A binder for this site on ADP-ribosylation factor-like protein 3 faced a problem of mixed chemistry. Aliphatic and aromatic side chains from helices, strands and loops lay beside amides and lysines, so nonpolar surface had to be covered without stripping polar groups of water and leaving them unpaired. Variants of a nanobody were compared at this site, with all structures and effects on binding computed rather than measured.

Target sequence: MLIFNWNTAVFQIYVIDSADRKRFEETGQELAELLDEEKLSGVPVLIFANKQDLLTAAPASEIAEGLNLHTIRDRIWQIQSCSALTGEGVQDGMNWVCKSVNAKKK

Starting nanobody: QLQLVESGGGLVQAGGSMRLSCAASGFTLVLLMGWHRQAPGKQRELVAKILFDHIEYDDSVKGRFTISRDNTKNTVYLQMNSLKVEDTAVYYCAAAGFYGHGLADYWGQGTQVTVSS

Folding the sequences together gives this model.
């Protein structure tokens, strides 16, 4: 499980394993602690629900509940189903990030 | 294994132009590419980054530098025009994206750009 914030203060990307249900609660706690960092305050966060090419992958709604994403109230966020292997869903997630960054600049 | 191969640096006179290239390999899918620079005695600073249709430049290079990307080759370019002595620095390519199951980033070794008066 990796959190990604490539040296920009304008957005964060967090990737989770959609098939690893046993870790959803732990992952949600780790994410909440990372989002509490003052230097990350208010930036948009995208959660990639990765590995959707697997039959065992949980749908995004189940992942959002398991990670307690709806308790995030101090920034905009989005969960996006994707597969890094096939590329499916990745463009949609990145489009959301670009729109979110542009909206904050206004 | 992740690898970034930078090319194009060197010595150039003020007012001149130079083009840097950087090819990324080993990523499953590259999301973000960009250039940073570090002048002697200064901290490394962002020069330009490109994320699909989102491009950002440091104010000091706007209008003079252009970043572009060839997604079929995972290659980023920095076209530097109207170079100034103040642009002298080591220029670092950086890329971020999927590497296996997660996100990773990687930095090039750096290439020296020296602008003489």
């Amino acid at each position: 499980m990796l959190i990604f914030n490539w040296n920009t203060a304008v957005f964060q990307i967090y990737v989770i394993d959609s098939a690893d249900r046993k870790r959803f609660e732990e992952t949600g706690q780790e994410l909440a602690e990372l989002l509490d960092e003052e230097k990350l305050s208010g930036v948009p966060v995208l959660i990639f629900a990765n590995k959707q090419d697997l039959l065992t992958a949980a749908p995004a709604s189940e992942i959002a509940e398991g990670l307690n994403l709806h308790t995030i109230r101090d920034r905009i966020w989005q969960i996006q189903s994707c597969s890094a292997l096939t590329g499916e869903g990745v463009q949609d997630g990145m489009n959301w990030v670009c729109k979110s960054v542009n909206a904050k600049k206004k | 294994q992740l690898q970034l191969v930078e090319s194009g640096g060197g010595l150039v006179q003020a007012g001149g132009s130079m083009r840097l290239s950087c090819a990324a390999s080993g990523f499953t899918l590259v999301l973000l590419m960009g250039w940073h620079r570090q002048a002697p005695g200064k901290q490394r600073e962002l020069v330009a980054k490109i994320l699909f249709d989102h491009i950002e430049y440091d104010d000091s290079v706007k209008g003079r530098f252009t970043i572009s990307r060839d997604n079929t080759k995972n290659t980023v370019y920095l076209q530097m025009n109207s170079l100034k002595v103040e642009d002298t620095a080591v220029y670092y390519c950086a890329a971020a994206g999927f590497y296996g199951h997660g996100l990773a980033d990687y930095w090039g070794q750096g290439t020296q750009v020296t602008v003489s008066s």

Each design was made from the best one so far, called the template. Mutations always refer to the nanobody, and numbering is sequential along each chain rather than by an antibody scheme.

## Design 1: F98N

F98N, in CDR3, was predicted to impair binding. The binder's Phe98 had rested against target Val15, Phe48, Ala84 and Val90, a nonpolar cluster probably ill suited to a small amide. The variant could not be placed reliably, leaving its contacts unknown.

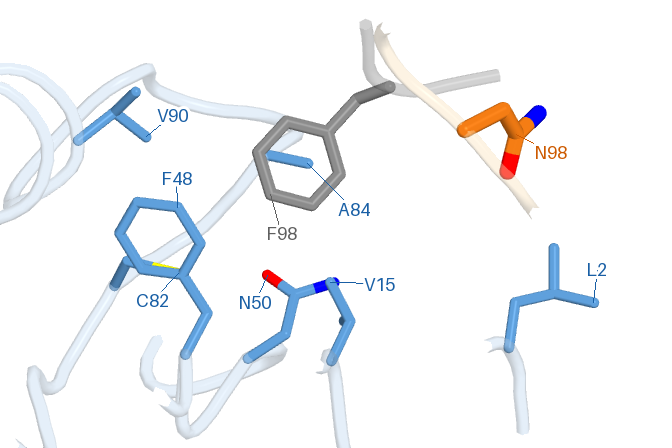
F98N overlaid on the template's pose near target Val15, Phe48, Ala84 and Val90, with the old side chain gray, the new one orange and target residues blue. Throughout, dashed lines are the polar contacts of just the one model drawn; the text counts only contacts that most of the models share.

## Design 2: F52P+F98M+H101D

Predicted binding was weaker with F52P+F98M+H101D. In the template, Phe52 of CDR2 touched target Gln91 and Met94, Phe98 occupied the nonpolar cluster, and His101 of CDR3 met target Asn50 and Lys51. No dependable pose emerged, and the loss could not be assigned to one mutation.

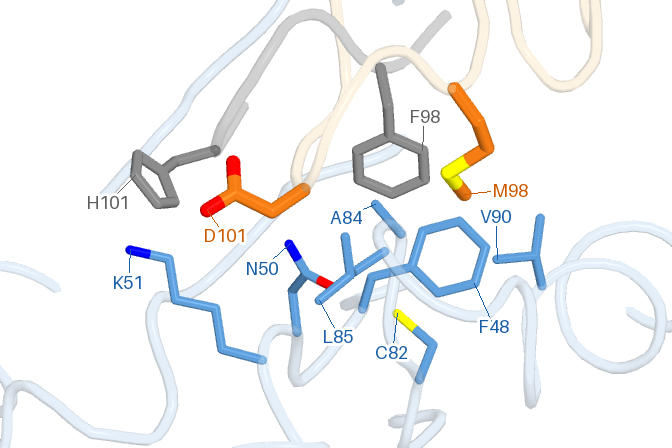
F98M and H101D beside target Phe48, Asn50, Lys51 and Val90.

## Design 3: F52N

F52N was predicted to improve binding and gave the next template. Where Phe52 had lain against target Gln91 and Met94, asparagine kept the Gln91 contact and hydrogen-bonded to its backbone and to target Asn95. This stretch of helix apparently suited a polar partner. Elsewhere, the binder's Asp105 reached target Leu2.

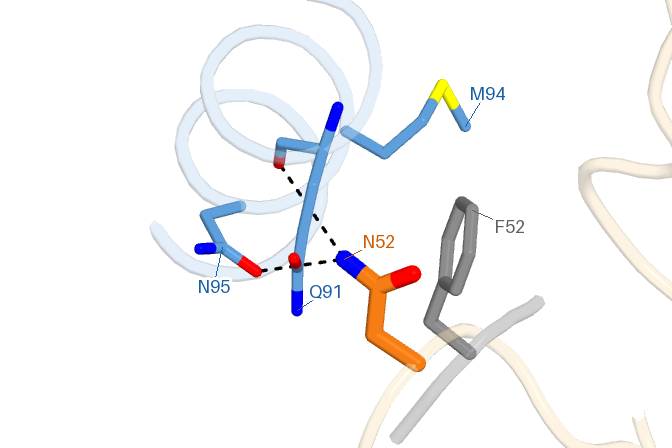
F52N with target Gln91, Met94 and Asn95.

## Design 4: G34K

G34K, in CDR1, made predicted binding much weaker. The binder's Gly34 had only grazed target Trp6, and the variant had no trustworthy pose. There may have been no room for a long, charged side chain, although so faint a contact did not explain the loss.

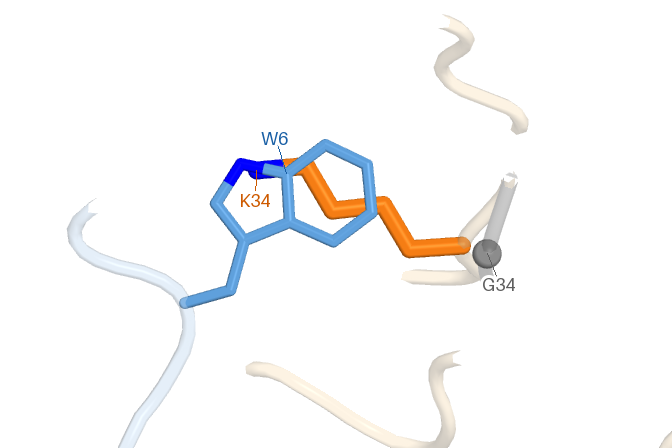
G34K superimposed on the template's pose near target Trp6.

## Design 5: K49W

Predicted binding was stronger with K49W in CDR2, which was carried forward. Lys49 had contacted target Trp6, whereas tryptophan reached both Trp6 and Phe11, plausibly because its broad ring suited these aromatic loop residues. The binder's His54 gained a hydrogen bond to target Asn102, while its Asn52 lost the bond to the Gln91 backbone.

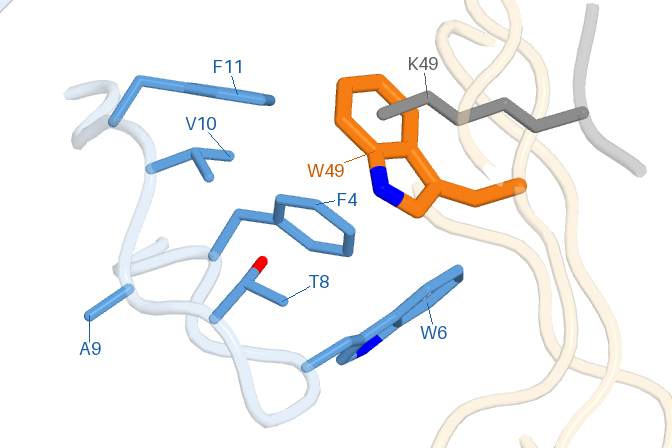
K49W beside target Trp6 and Phe11.

## Design 6: L32Q+L51Y+N52S

L32Q+L51Y+N52S was predicted to impair binding severely. Leu32 of CDR1 had touched target Phe4 and Trp6, Leu51 of CDR2 had sat among target Phe11, Met94, Val97 and Cys98, and Asn52 had hydrogen-bonded to target Asn95. Added polarity or bulk may have disrupted this packing, but without a reliable pose the cause remained open.

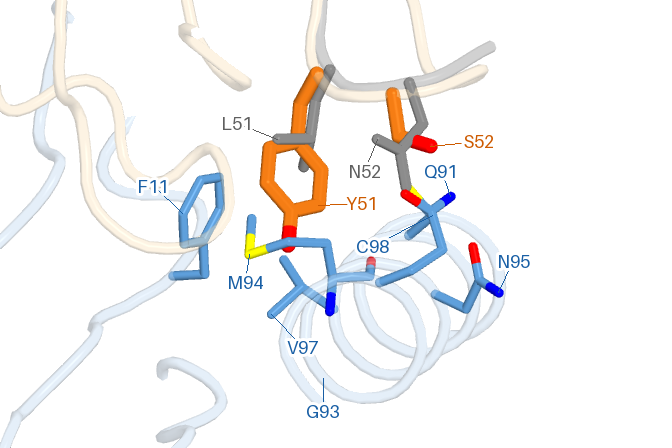
L51Y and N52S overlaid on the template's pose near target Phe11, Met94, Asn95 and Cys98.

## Design 7: L31Y+E56H+L103H

With L31Y+E56H+L103H, predicted binding was far weaker. Tyr31 in CDR1 kept target Met94 and added Ile13. However, position 56 in CDR2 exchanged a salt bridge with target Lys105 for contact with Val10, and position 103 in CDR3 lost target Leu2 and Ile13, retaining only Val15. Either loss could have contributed.

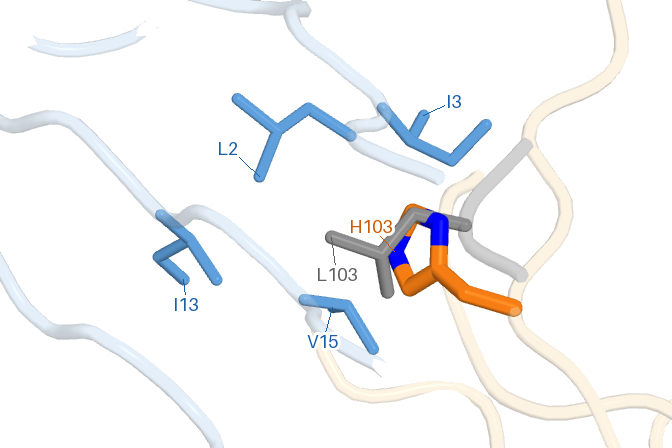
L103H with target Leu2, Ile13 and Val15.

## Design 8: F98W

F98W greatly weakened predicted binding. Tryptophan retained the phenylalanine's partners and also reached target Asn50 and Cys82, but the binder's Leu29 lost target Val90. The larger ring may have displaced neighbouring CDR1, suggesting that wider contact need not mean a better fit.

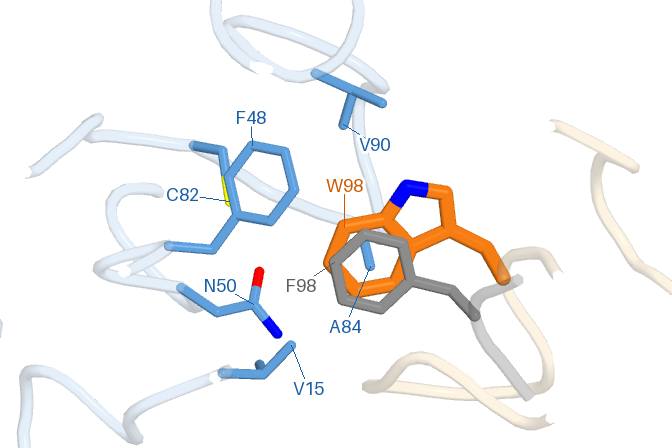
F98W among target Val15, Phe48, Asn50, Cys82 and Val90.

## Design 9: W49K+L51I+H101D

W49K+L51I+H101D was predicted to improve binding and became the template, undoing K49W. The restored Lys49 only brushed target Val10 and Phe11, and Ile51 kept target Met94 and Cys98 but lost Phe11 and Val97. Asp101 formed a salt bridge with target Lys51, replacing histidine's packing there and its backbone hydrogen bond to Asn50.

Elsewhere, the binder's Thr28 reached target Ala84, its Asn52 regained the Gln91 backbone bond, and its His54 lost the bond to Asn102. Charge pairing may have offset the reduced packing, but the mutations' effects were not separated.

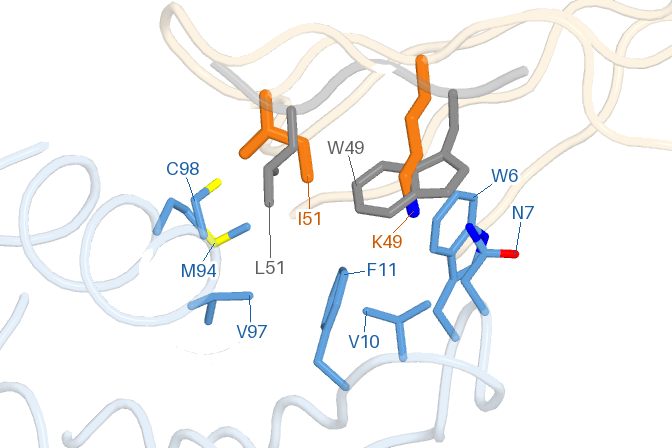
L51I and W49K near target Trp6, Phe11, Met94 and Cys98.

## Design 10: L29I+L31F+F98V

Predicted binding fell sharply with L29I+L31F+F98V. The template's Leu29 had touched target Val90 and its Leu31 target Phe48 and Met94, sharing partners with its Phe98. Reshaping all three perhaps spoiled their joint fit, although no convincing pose was available to show how.

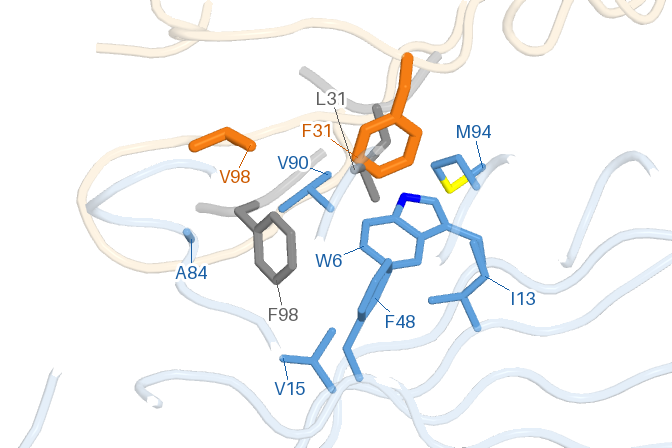
F98V and L31F with target Val15, Phe48, Val90 and Met94.

## Design 11: L103F

L103F was predicted to impair binding. Phenylalanine kept the leucine's contacts with target Phe4, Ile13 and Val15 and added Leu2, while the binder's Leu31 and Leu32 gained target Val90 and Met94, respectively. These contacts did not account for the decline.

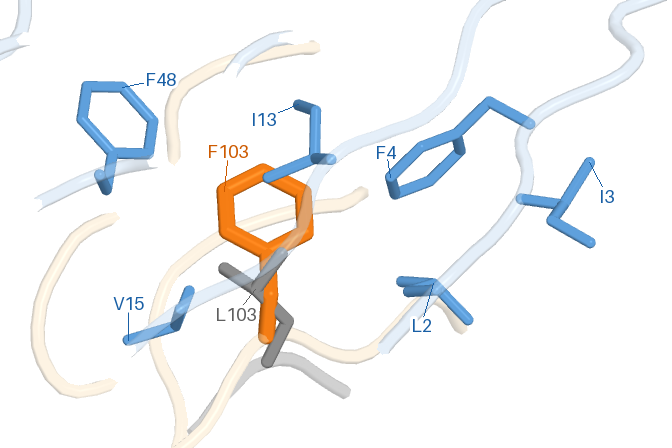
L103F beside target Leu2, Phe4, Ile13 and Val15.

## Design 12: L29H+L32I+D105F

L29H+L32I+D105F gave weaker predicted binding. His29 lost target Val90 and scarcely reached Gly87, Ile32 added target Phe11 and Met94 to Trp6, and position 105 in CDR3 moved from target Phe4 to Trp6. The binder's Thr28 also left Ala84, so loosening of this end of CDR1 was one possible cause.

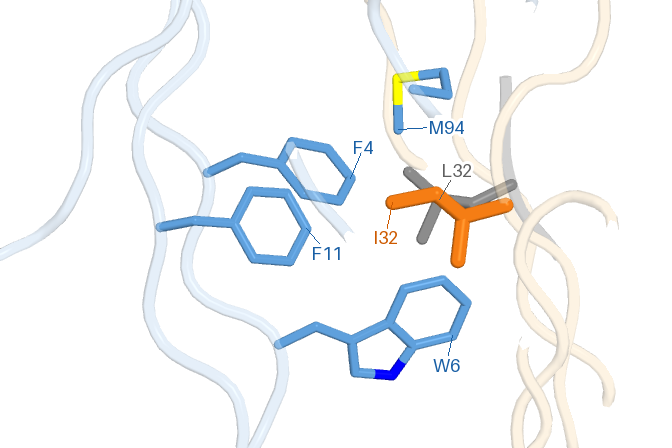
L32I with target Phe4, Trp6, Phe11 and Met94.

## Design 13: F98Y

F98Y was predicted to impair binding greatly. Tyrosine kept target Val15 and Ala84 but exchanged Phe48 and Val90 for Asn50. The binder's Asp101 gained a backbone hydrogen bond to Asn50, and its Thr28 lost Ala84. A hydroxyl is costly to bury unpaired and may have shifted the ring within the nonpolar cluster.

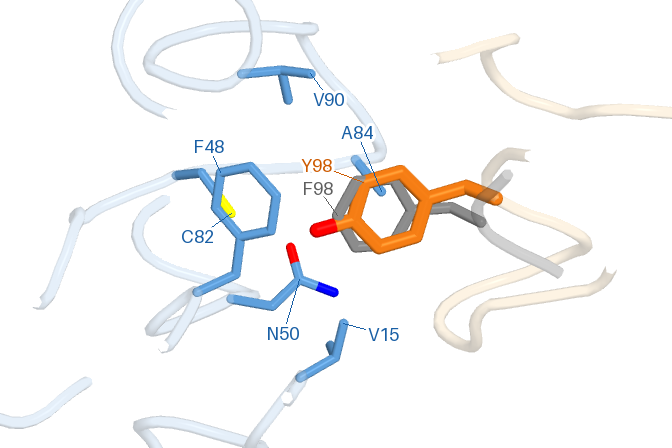
F98Y among target Val15, Phe48, Asn50, Ala84 and Val90.

## Design 14: L29F

Predicted binding was weaker with L29F. The ring lay against target Ala84 and Gly87 instead of Val90, and the binder's Thr28 lost Ala84. Like histidine, phenylalanine seemed unable to occupy the leucine's place.

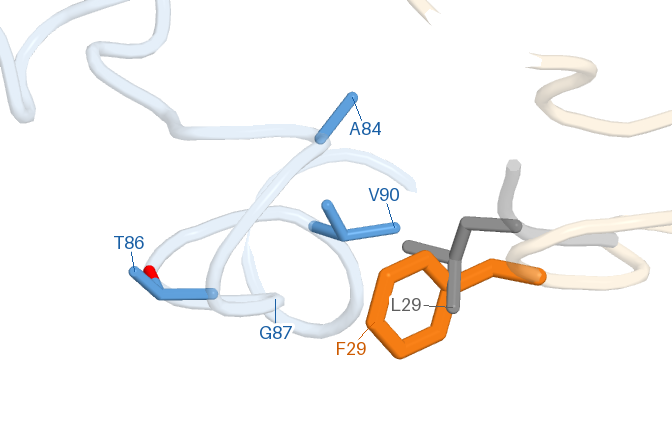
L29F near target Ala84, Gly87 and Val90.

## Design 15: D101F

D101F was predicted to impair binding. The salt bridge with target Lys51 gave way to packing against Lys51 and Leu85, suggesting that a complementary charge was worth more here than added nonpolar surface.

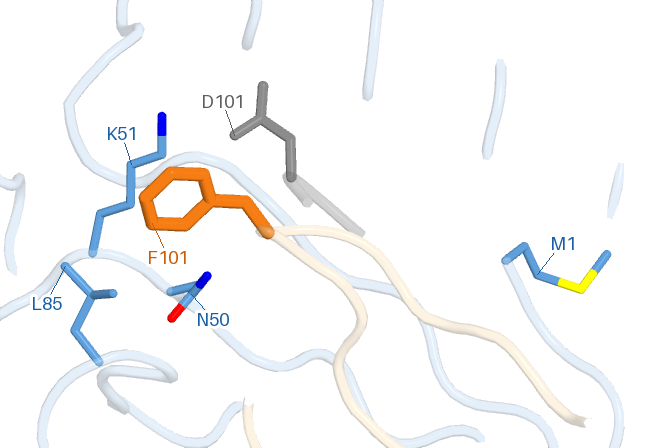
D101F beside target Lys51 and Leu85.

## Design 16: T28S

T28S, in CDR1, left predicted binding essentially unchanged, and the template was retained. Lacking threonine's methyl group, serine only skimmed target Ala84, so the closer contact appeared to contribute little.

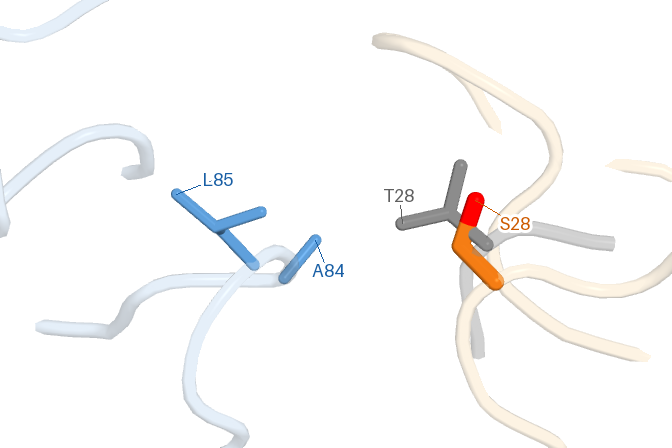
T28S with target Ala84 and Leu85.

## The preferred design and the demands of the site

Design 9 ranked best overall, differing from the start by L51I+F52N+H101D. Its predicted binding was far stronger than that of the starting nanobody, and its interface was modelled with moderate confidence.

Final sequence: QLQLVESGGGLVQAGGSMRLSCAASGFTLVLLMGWHRQAPGKQRELVAKIINDHIEYDDSVKGRFTISRDNTKNTVYLQMNSLKVEDTAVYYCAAAGFYGDGLADYWGQGTQVTVSS

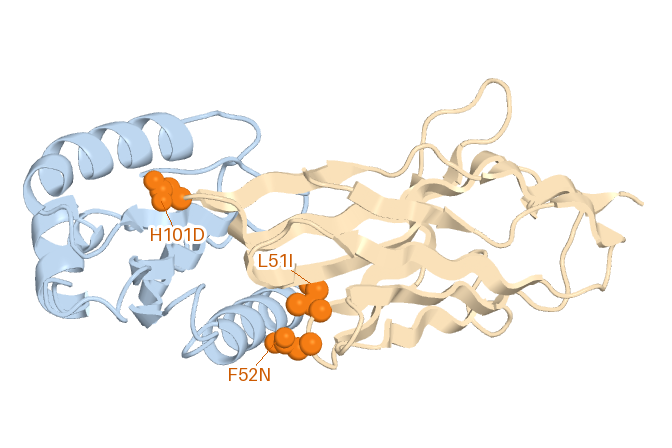
The whole final complex, with the target pale blue, the binder pale orange and side chains that differ from the start as orange spheres.

The predictions favored a closely fitted nonpolar core, centred on the binder's Phe98 against target Val15, Phe48, Ala84 and Val90. Aliphatic binder residues surrounded it: Leu29 on target Val90, Leu31 on Phe48 and Met94, Leu32 on Trp6, Ile51 on Met94 and Cys98, and Leu103 on Phe4, Ile13 and Val15. Positions 31, 32 and 51 changed only in combinations, so their individual needs were less certain.

Beside this core, the predictions favored matched polar groups, with asparagine at binder position 52 for target Gln91 and Asn95, and aspartate at 101 for target Lys51. Position 28 accepted threonine or serine, and tryptophan at 49 helped on its own although the best design lacked it. The changes to avoid were replacing Phe98, even with another aromatic residue, introducing rings at 29 or 103, and putting lysine in place of Gly34.